# Side-chain preferences of a nanobody directed at an EfeO-type cupredoxin-like domain

The surface covered by the nanobody lay on an EfeO-type cupredoxin-like domain-containing protein from Bacilli. It comprised the hydrophobic start of the target chain and a neighbouring patch of strands and loops, in which several lysines were interspersed with aromatic, aliphatic and acidic residues. Nothing was measured in the laboratory: all structures and outcomes described here were computed.

Target sequence: MFGKISNEVKVTVDGGYKPDHFKLKAGVPAKVTFVRVSDKGCTQQVIFNGEKRDLPLNQPITFEFTPAEKETIDWSCGMKMVHGKYVVK

Starting nanobody sequence: EVKLVESGGGLVQPGGSLRLSCAASGFTGIIDVMGWYRQTPGKQRDLVADINYDGDTTYGDSVKGRFTISRDNTKNTVYLQMNSLKPEDTAVYYCAAEPFDSEDLIYWGQGTQVTVSS

The two are predicted to dock like this:
Amino acid sequence: MFGKISNEVKVTVDGGYKPDHFKLKAGVPAKVTFVRVSDKGCTQQVIFNGEKRDLPLNQPITFEFTPAEKETIDWSCGMKMVHGKYVVK
Amino acid sequence: EVKLVESGGGLVQPGGSLRLSCAASGFTGIIDVMGWYRQTPGKQRDLVADINYDGDTTYGDSVKGRFTISRDNTKNTVYLQMNSLKPEDTAVYYCAAEPFDSEDLIYWGQGTQVTVSS
Repeated sequence: MFGKISNEVKVTVDGGYKPDHFKLKAGVPAKVTFVRVSDKGCTQQVIFNGEKRDLPLNQPITFEFTPAEKETIDWSCGMKMVHGKYVVK
Repeated sequence: EVKLVESGGGLVQPGGSLRLSCAASGFTGIIDVMGWYRQTPGKQRDLVADINYDGDTTYGDSVKGRFTISRDNTKNTVYLQMNSLKPEDTAVYYCAAEPFDSEDLIYWGQGTQVTVSS
């Protein structure tokens, strides 16, 4: 799995994020989908790529974008209490 | 300074076992993928096994069922348990590591010799 990157990522939200870190390839269209499966924690909203969205229980919420720059990006719940990261390679 | 230090190689009879270790130091964040490649003279390095930070593993077809990779994230150390060794497992075994960052770099150890001979 060295150097393997999928630009389609599913994040399960159950009081935290799983995975809470992932890799995206620069210049390839990405789809990052959040699915909240419980009422635990402060994760009813997500702030991802500067956009805040509600995560209704058991409903997939997808962010589509093409990452351009090699960098590390932080994302969080709406209250900025629970965090994740992705890196663009 | 990033360092990968392999240990545990040596000479063993066919059917025997060895355990390789690779300790990583100098990384500033988590190490995403750690693993082992092997190389015989005149050939390219072949993947033996790898393991990511979450514990997902991949094995080369020729070692499945005989080799087991594991890692200790608190020590940044990856292990390769090699059982039922065969003469064709003779190679230099290289530790490799891919950090979780935006660089396109894979770091390599200097290698440890494994020789399976009667």

Residues were numbered sequentially along each chain, without an antibody numbering scheme. In the starting model, target Met1 and Phe2 rested against a surface formed by the nanobody's framework and its three binding loops, CDR1 to CDR3. CDR1 also reached target His21 and Lys23, while CDR3 extended across the strands to target Lys70, Glu71 and Lys89. Each design was made from, and compared with, the best design so far, termed the reference. The starting nanobody was the first reference.

## 1. Asp56Leu, Asp101Gly and Ser102Arg

For the variant combining Asp56Leu, Asp101Gly and Ser102Arg, the predicted binding affinity declined. In the reference, Asp56 of CDR2 only grazed target Met1. In CDR3, Asp101 formed a salt bridge and a backbone hydrogen bond with target Lys89, and Ser102 lay against target Lys70 and Glu71.

The variant could not be placed reliably on the target, so its contacts were unknown. Removing a carboxylate and adding a positive charge near two target lysines may have been unfavourable, but no single mutation could be blamed. None was retained.

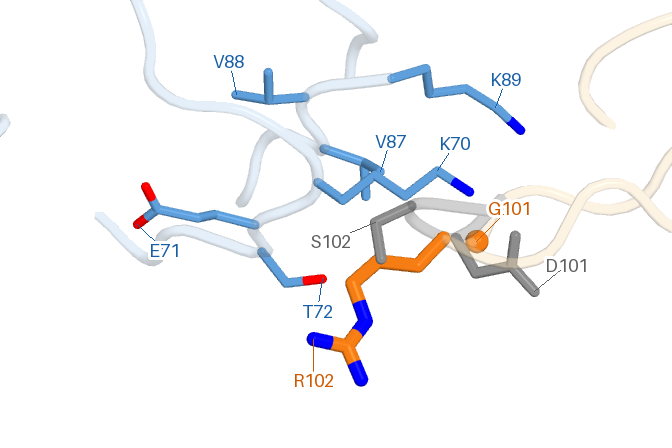
Ser102Arg and Asp101Gly near target Lys70, Glu71 and Lys89, with old side chains in gray, new ones in orange and target residues in blue. Dashes in these pictures mark polar contacts in a single prediction; the text follows the consensus of the predictions, so the two can differ.

## 2. Phe100Leu, Asp101Thr and Ser102Asp

According to the model, Phe100Leu, Asp101Thr and Ser102Asp together probably impaired recognition of the target. Phe100 of CDR3 had spanned two stretches of the target, His21 to Lys23 and Lys85 to Val87. No dependable arrangement emerged for the variant. The mutations shrank this side chain, removed the charge that paired with target Lys89 and introduced an acid near target Glu71, any of which could have contributed. The reference was unchanged.

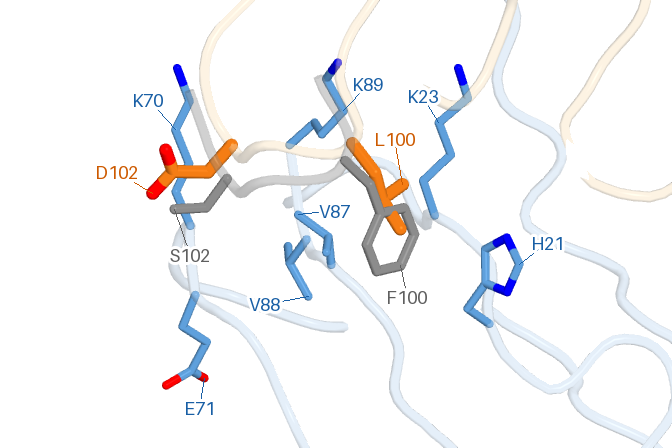
Phe100Leu and Ser102Asp, shown with target His21, Lys23, Lys70, Glu71 and Val87 to Lys89.

## 3. Phe100Leu

The predicted outcome of Phe100Leu alone was a loss of engagement with the target. The phenylalanine had touched target His21, Phe22, Lys23, Lys85, Tyr86 and Val87, whereas the leucine variant had no well-defined binding position. Leucine is hydrophobic but smaller and lacks a flat ring, which suggested that this patch favoured a broad aromatic face. Phe100 was kept.

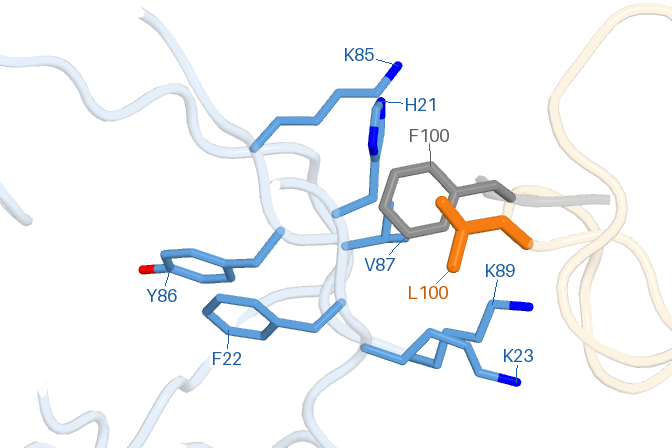
Phe100Leu beside target His21 to Lys23, Lys85 to Val87 and Lys89.

## 4. Asp56Tyr

For the Asp56Tyr variant, the computed affinity held steady. Both aspartate and tyrosine made only marginal contact with target Met1. This CDR2 position appeared too peripheral for the exchange of a charge for a ring to matter, and the mutation was not carried forward.

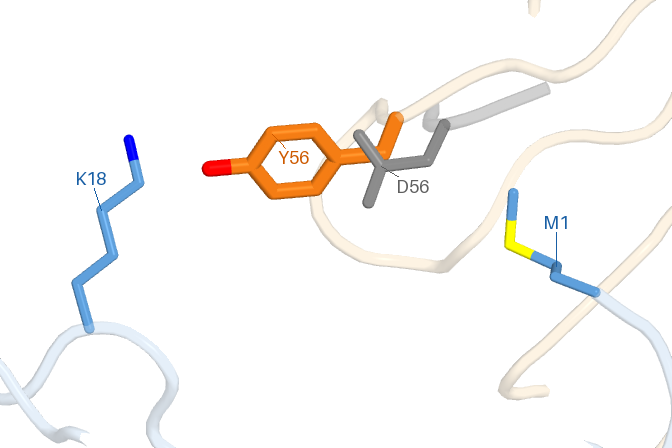
Asp56Tyr, shown with target Met1 and Lys18.

## 5. Ser102Val

In the model, Ser102Val probably enhanced recognition of the target. Valine rested against target Lys70 and Glu71, just as serine had. Although both target residues end in charged groups, their side chains begin with nonpolar methylene groups, which a branched hydrophobic residue may have covered more effectively. This design became the reference.

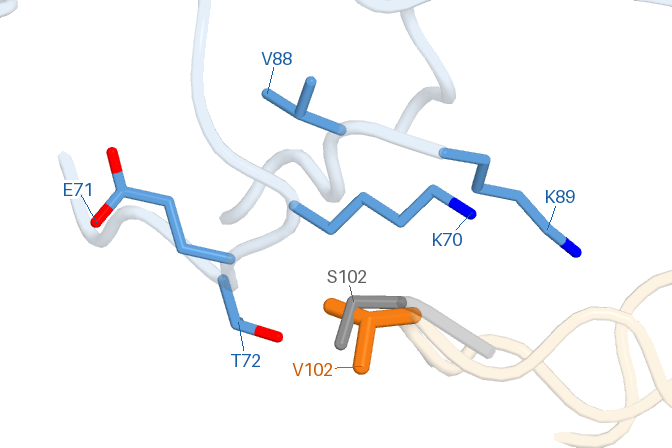
Ser102Val beside target Lys70, Glu71, Thr72, Val88 and Lys89.

## 6. Val102Asp

Val102Asp resulted in a large loss of predicted engagement. Valine had lain against target Lys70 and Glu71, but with aspartate the model no longer settled on a credible complex. The nearby lysines might have been expected to welcome an acid. Repulsion from target Glu71, or the cost of stripping water from a carboxylate, plausibly outweighed any such attraction. The reference kept Val102.

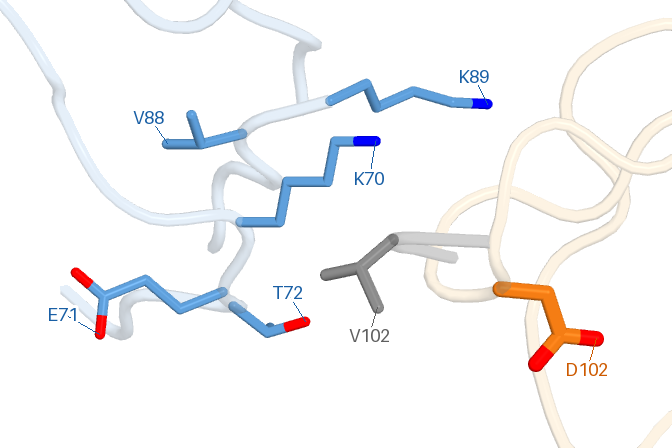
Val102Asp, with the variant superimposed on the earlier design's pose, near target Lys70, Glu71 and Lys89.

## 7. Gly35Met, Asp50Met and Thr58Glu

With Gly35Met, Asp50Met and Thr58Glu, the predicted affinity fell sharply. Gly35 of CDR1 had only brushed target Phe2, and Thr58 of CDR2 had done the same at target Met1. Asp50 of CDR2 was more deeply involved, touching both residues and forming a hydrogen bond to the Met1 backbone.

The variant's position on the target was uncertain. Methionine could not readily replace that hydrogen bond, and the added bulk may have crowded the start of the target chain, although the three effects were not separated. All three mutations were discarded.

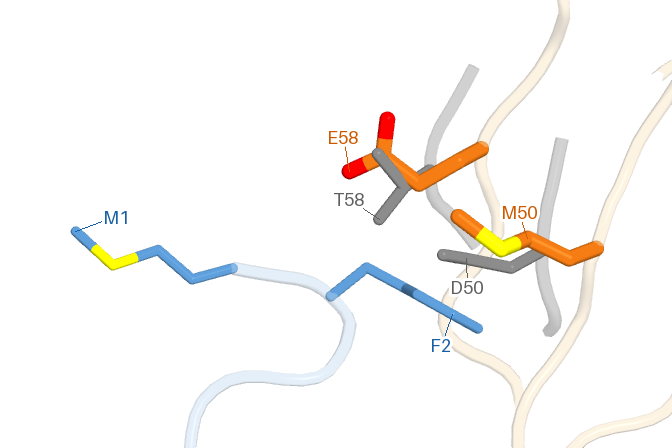
Asp50Met and Thr58Glu, shown with target Met1 and Phe2.

## 8. Glu98Leu

The model indicated that Glu98Leu probably impaired recognition. In the reference, this CDR3 glutamate touched target Phe2, hydrogen-bonded to the backbone of target Gly3 and formed salt bridges with target Lys23 and Lys89. Leucine contacted target Met1 and Phe2 but supplied none of the polar interactions.

Elsewhere, binder Val33 and Tyr37 lost contact with Phe2, and binder Asp32 no longer packed against Lys23. The glutamate therefore seemed to help hold several parts of the site in register, and it was retained.

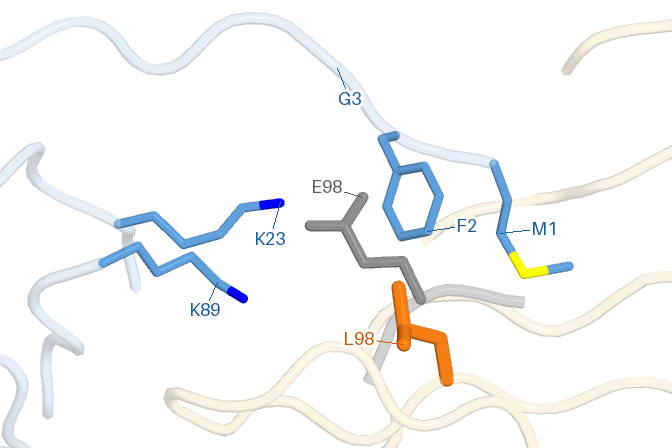
Glu98Leu among target Met1, Phe2, Gly3, Lys23 and Lys89.

## 9. Thr58Asn

Thr58Asn brought no appreciable change in predicted engagement. Like threonine, asparagine scarcely reached target Met1, consistent with an edge position that tolerated either small polar residue. The reference remained the Ser102Val design.

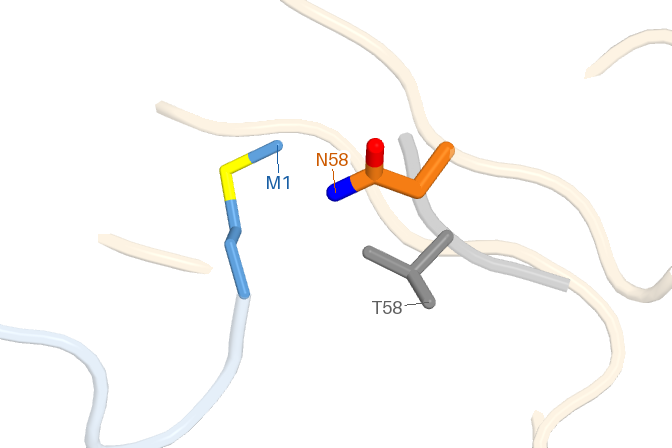
Thr58Asn, shown with target Met1.

## 10. Ile30Leu

For the Ile30Leu variant, the modelled affinity improved. Both isomers sat against target His21 from CDR1, and the contacts changed instead in CDR3: Val102 gained target Val87, while Phe100 lost target Lys85, Tyr86 and Val87. The different branching of leucine may have let the nanobody settle a little differently, but the contacts did not clearly explain the gain. The design carrying Leu30 and Val102 became the reference.

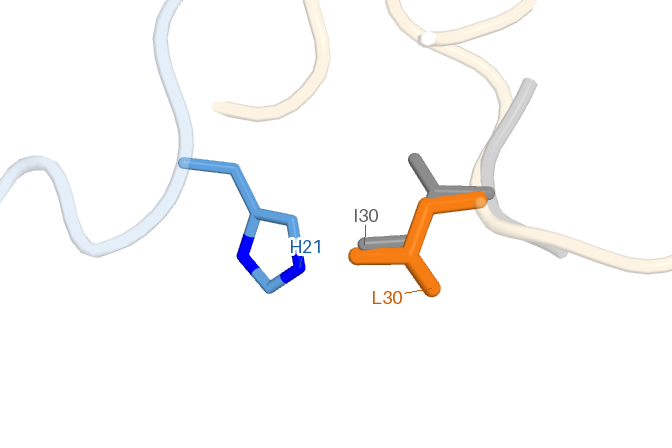
Ile30Leu beside target His21.

## 11. Gly29Thr, Leu30Arg and Val102Thr

According to the model, Gly29Thr, Leu30Arg and Val102Thr together probably enhanced recognition. Arg30 preserved the packing against target His21 and added both a hydrogen bond to it and a salt bridge with target Asp20. Thr102, similar in shape to valine, kept the contacts with target Lys70, Glu71 and Val87. Position 29 of CDR1 made no persistent contact before or after.

Two apparent costs were tolerated: binder Asp54 came close to the like charge of target Asp20, and binder Asp104 lost a salt bridge with target Lys89. Arginine, with its nonpolar stem and charged tip, offered a plausible explanation for the gain, but this design did not isolate it. All three mutations passed into the new reference.

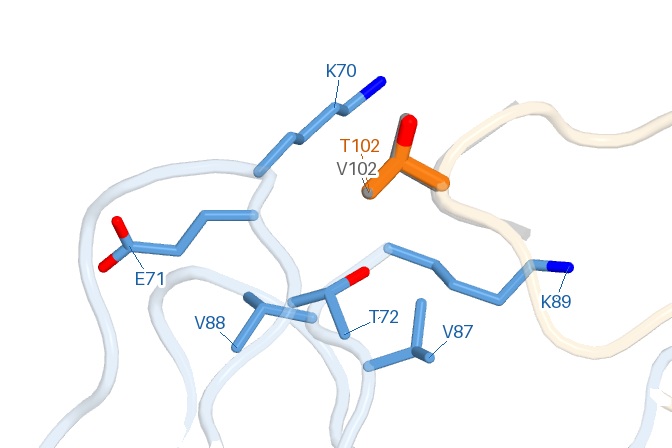
Val102Thr beside target Lys70 to Thr72 and Val87 to Lys89.

## 12. Asn52Trp

The computed outcome of Asn52Trp was a severe loss of engagement. Asn52 of CDR2 had lain against target Met1, and no trustworthy complex was obtained with tryptophan. The bulky indole ring probably did not fit the space beside the methionine. The mutation was not adopted.

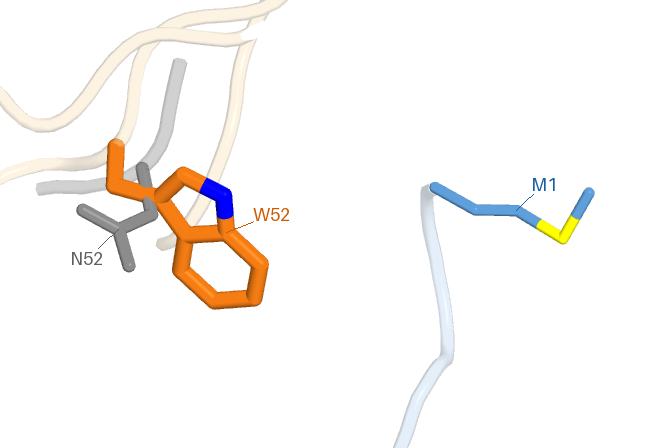
Asn52Trp, shown with target Met1.

## 13. Arg30Phe

For the Arg30Phe variant, the expected affinity declined. Phenylalanine still touched target His21, but the hydrogen bond to that residue and the salt bridge with target Asp20 were gone. In CDR3, Phe100 regained target Lys85, Tyr86 and Val87, while Thr102 lost Val87.

This single mutation supported a role for the polar interactions of Arg30, which was kept. It also showed that a wider footprint for Phe100 did not necessarily accompany a better prediction.

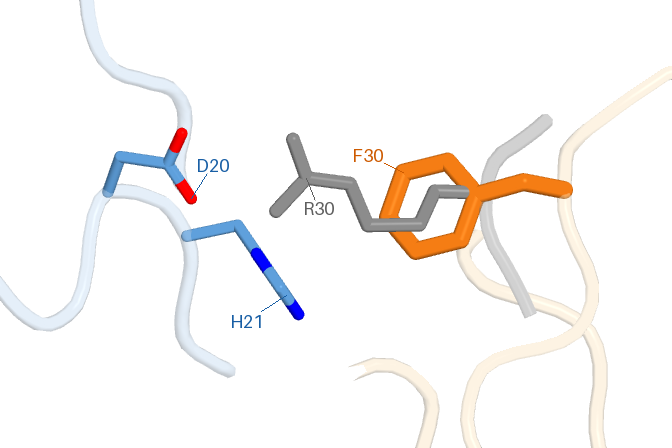
Arg30Phe beside target Asp20 and His21.

## 14. Asn52Lys

In the model, Asn52Lys probably weakened recognition of the target. Lysine maintained the contact with target Met1, but binder Val33 lost its own contact with that residue. Binder Asp54 was no longer close to target Asp20, yet any relief from repulsion was insufficient. As with tryptophan, a side chain larger than asparagine may have disturbed the seating of Met1. Asn52 stayed in the reference.

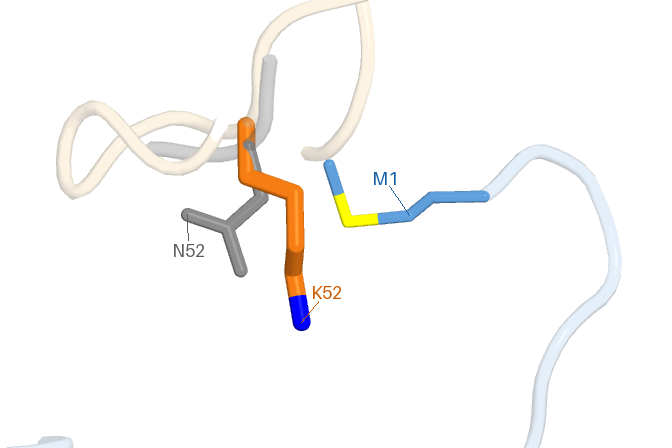
Asn52Lys, shown with target Met1.

## 15. Asp50Pro, Asn52Asp and Asp104Leu

Asp50Pro, Asn52Asp and Asp104Leu together caused a large loss of predicted engagement. Pro50 still touched target Met1 and Phe2 but lacked the hydrogen bond to the Met1 backbone, and Asp52 remained against Met1. Leu104 of CDR3 leaned on target Lys89, which Asp104 had only grazed. Binder Leu47 gained contact with target Phe2 and binder Phe100 with target Val87, while binder Asp54 was no longer near target Asp20.

The added packing thus failed to compensate. The missing hydrogen bond, or distortion of the binder's strand by proline, was a reasonable suspect, although the other mutations could not be excluded. The reference was unchanged.

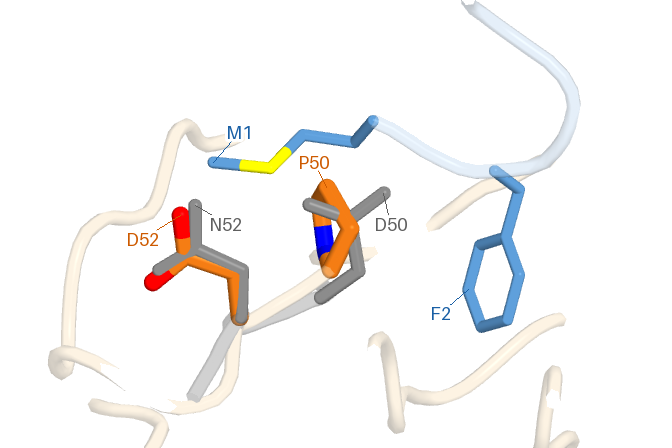
Asp50Pro and Asn52Asp beside target Met1 and Phe2.

## 16. Pro99Gly, Thr102Ser and Asp104Gly

With Pro99Gly, Thr102Ser and Asp104Gly, all in CDR3, the predicted affinity decreased. Pro99 had made only glancing contact with target Lys89, whereas Gly99 formed a backbone hydrogen bond with target Lys23. Ser102 kept target Lys70 but lost Glu71 and Val87, and position 104 remained at the fringe of Lys89.

Binder Asp101 and Glu103 both lost their backbone hydrogen bonds to Lys89. Two new glycines may have loosened the loop while the smaller serine covered less surface, but these contributions could not be distinguished. The mutations were not retained.

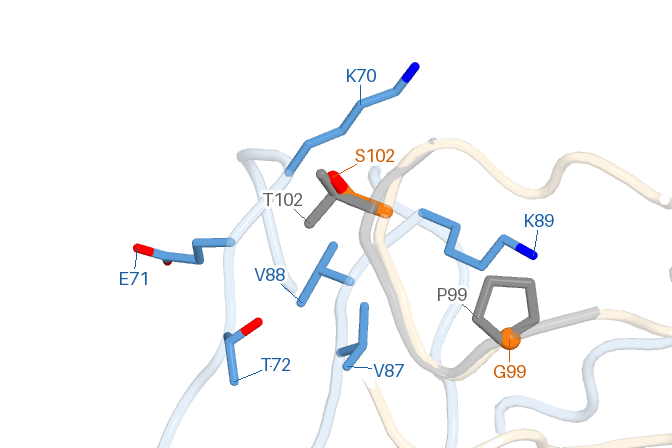
Thr102Ser and Pro99Gly, shown with target Lys70 to Thr72 and Val87 to Lys89.

## The preferred design and the requirements of the site

The best design overall was design 11, which differed from the starting nanobody by Gly29Thr, Ile30Arg and Ser102Thr. Its predicted binding was far better than that of the start, although its interface was modelled with only moderate confidence.

Final nanobody sequence: EVKLVESGGGLVQPGGSLRLSCAASGFTTRIDVMGWYRQTPGKQRDLVADINYDGDTTYGDSVKGRFTISRDNTKNTVYLQMNSLKPEDTAVYYCAAEPFDTEDLIYWGQGTQVTVSS

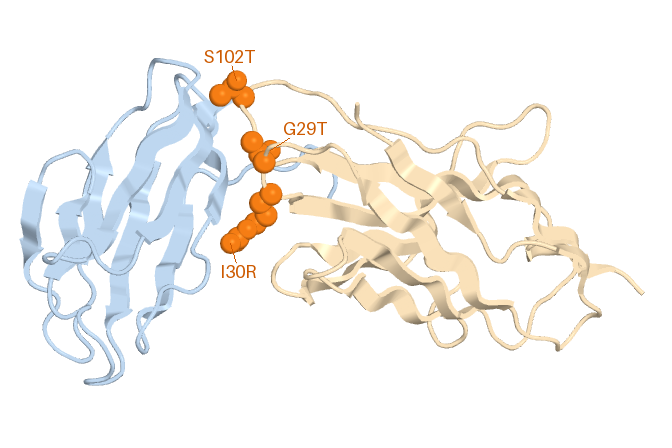
The whole final complex, with the target in pale blue, the binder in pale orange and the side chains that differ from the start as orange spheres.

At target Met1 and Phe2, the predictions favoured a close-fitting, largely nonpolar cradle of binder Val33, Tyr37, Ala96 and Ile106, completed by polar residues. These were Asp50, bonded to the target backbone, a compact Asn52, and Glu98, which linked the target's Gly3 backbone with its Lys23 and Lys89. The evidence for Asn52 and Glu98 came from single mutations, that for Asp50 from combinations, and that for the nonpolar residues from contacts alone.

Across the strands and adjoining loops, the predictions favoured arginine at binder position 30, facing target Asp20 and His21, and an aromatic ring at position 100, over target His21 to Lys23. Position 102 was best served by a small, branched, uncharged residue such as valine or threonine, set against target Lys70, Glu71 and Val87. The preferred design also kept the salt bridge from binder Asp32 to target Lys23 and the backbone hydrogen bonds linking binder Asp101 and Glu103 to target Lys89.

Single mutations at the peripheral binder positions 56 and 58 made little difference. The predictions argued against large side chains at position 52, an acid at position 102 and leucine in place of Glu98 or Phe100 and, less directly, against replacing Asp50 or adding glycines to CDR3.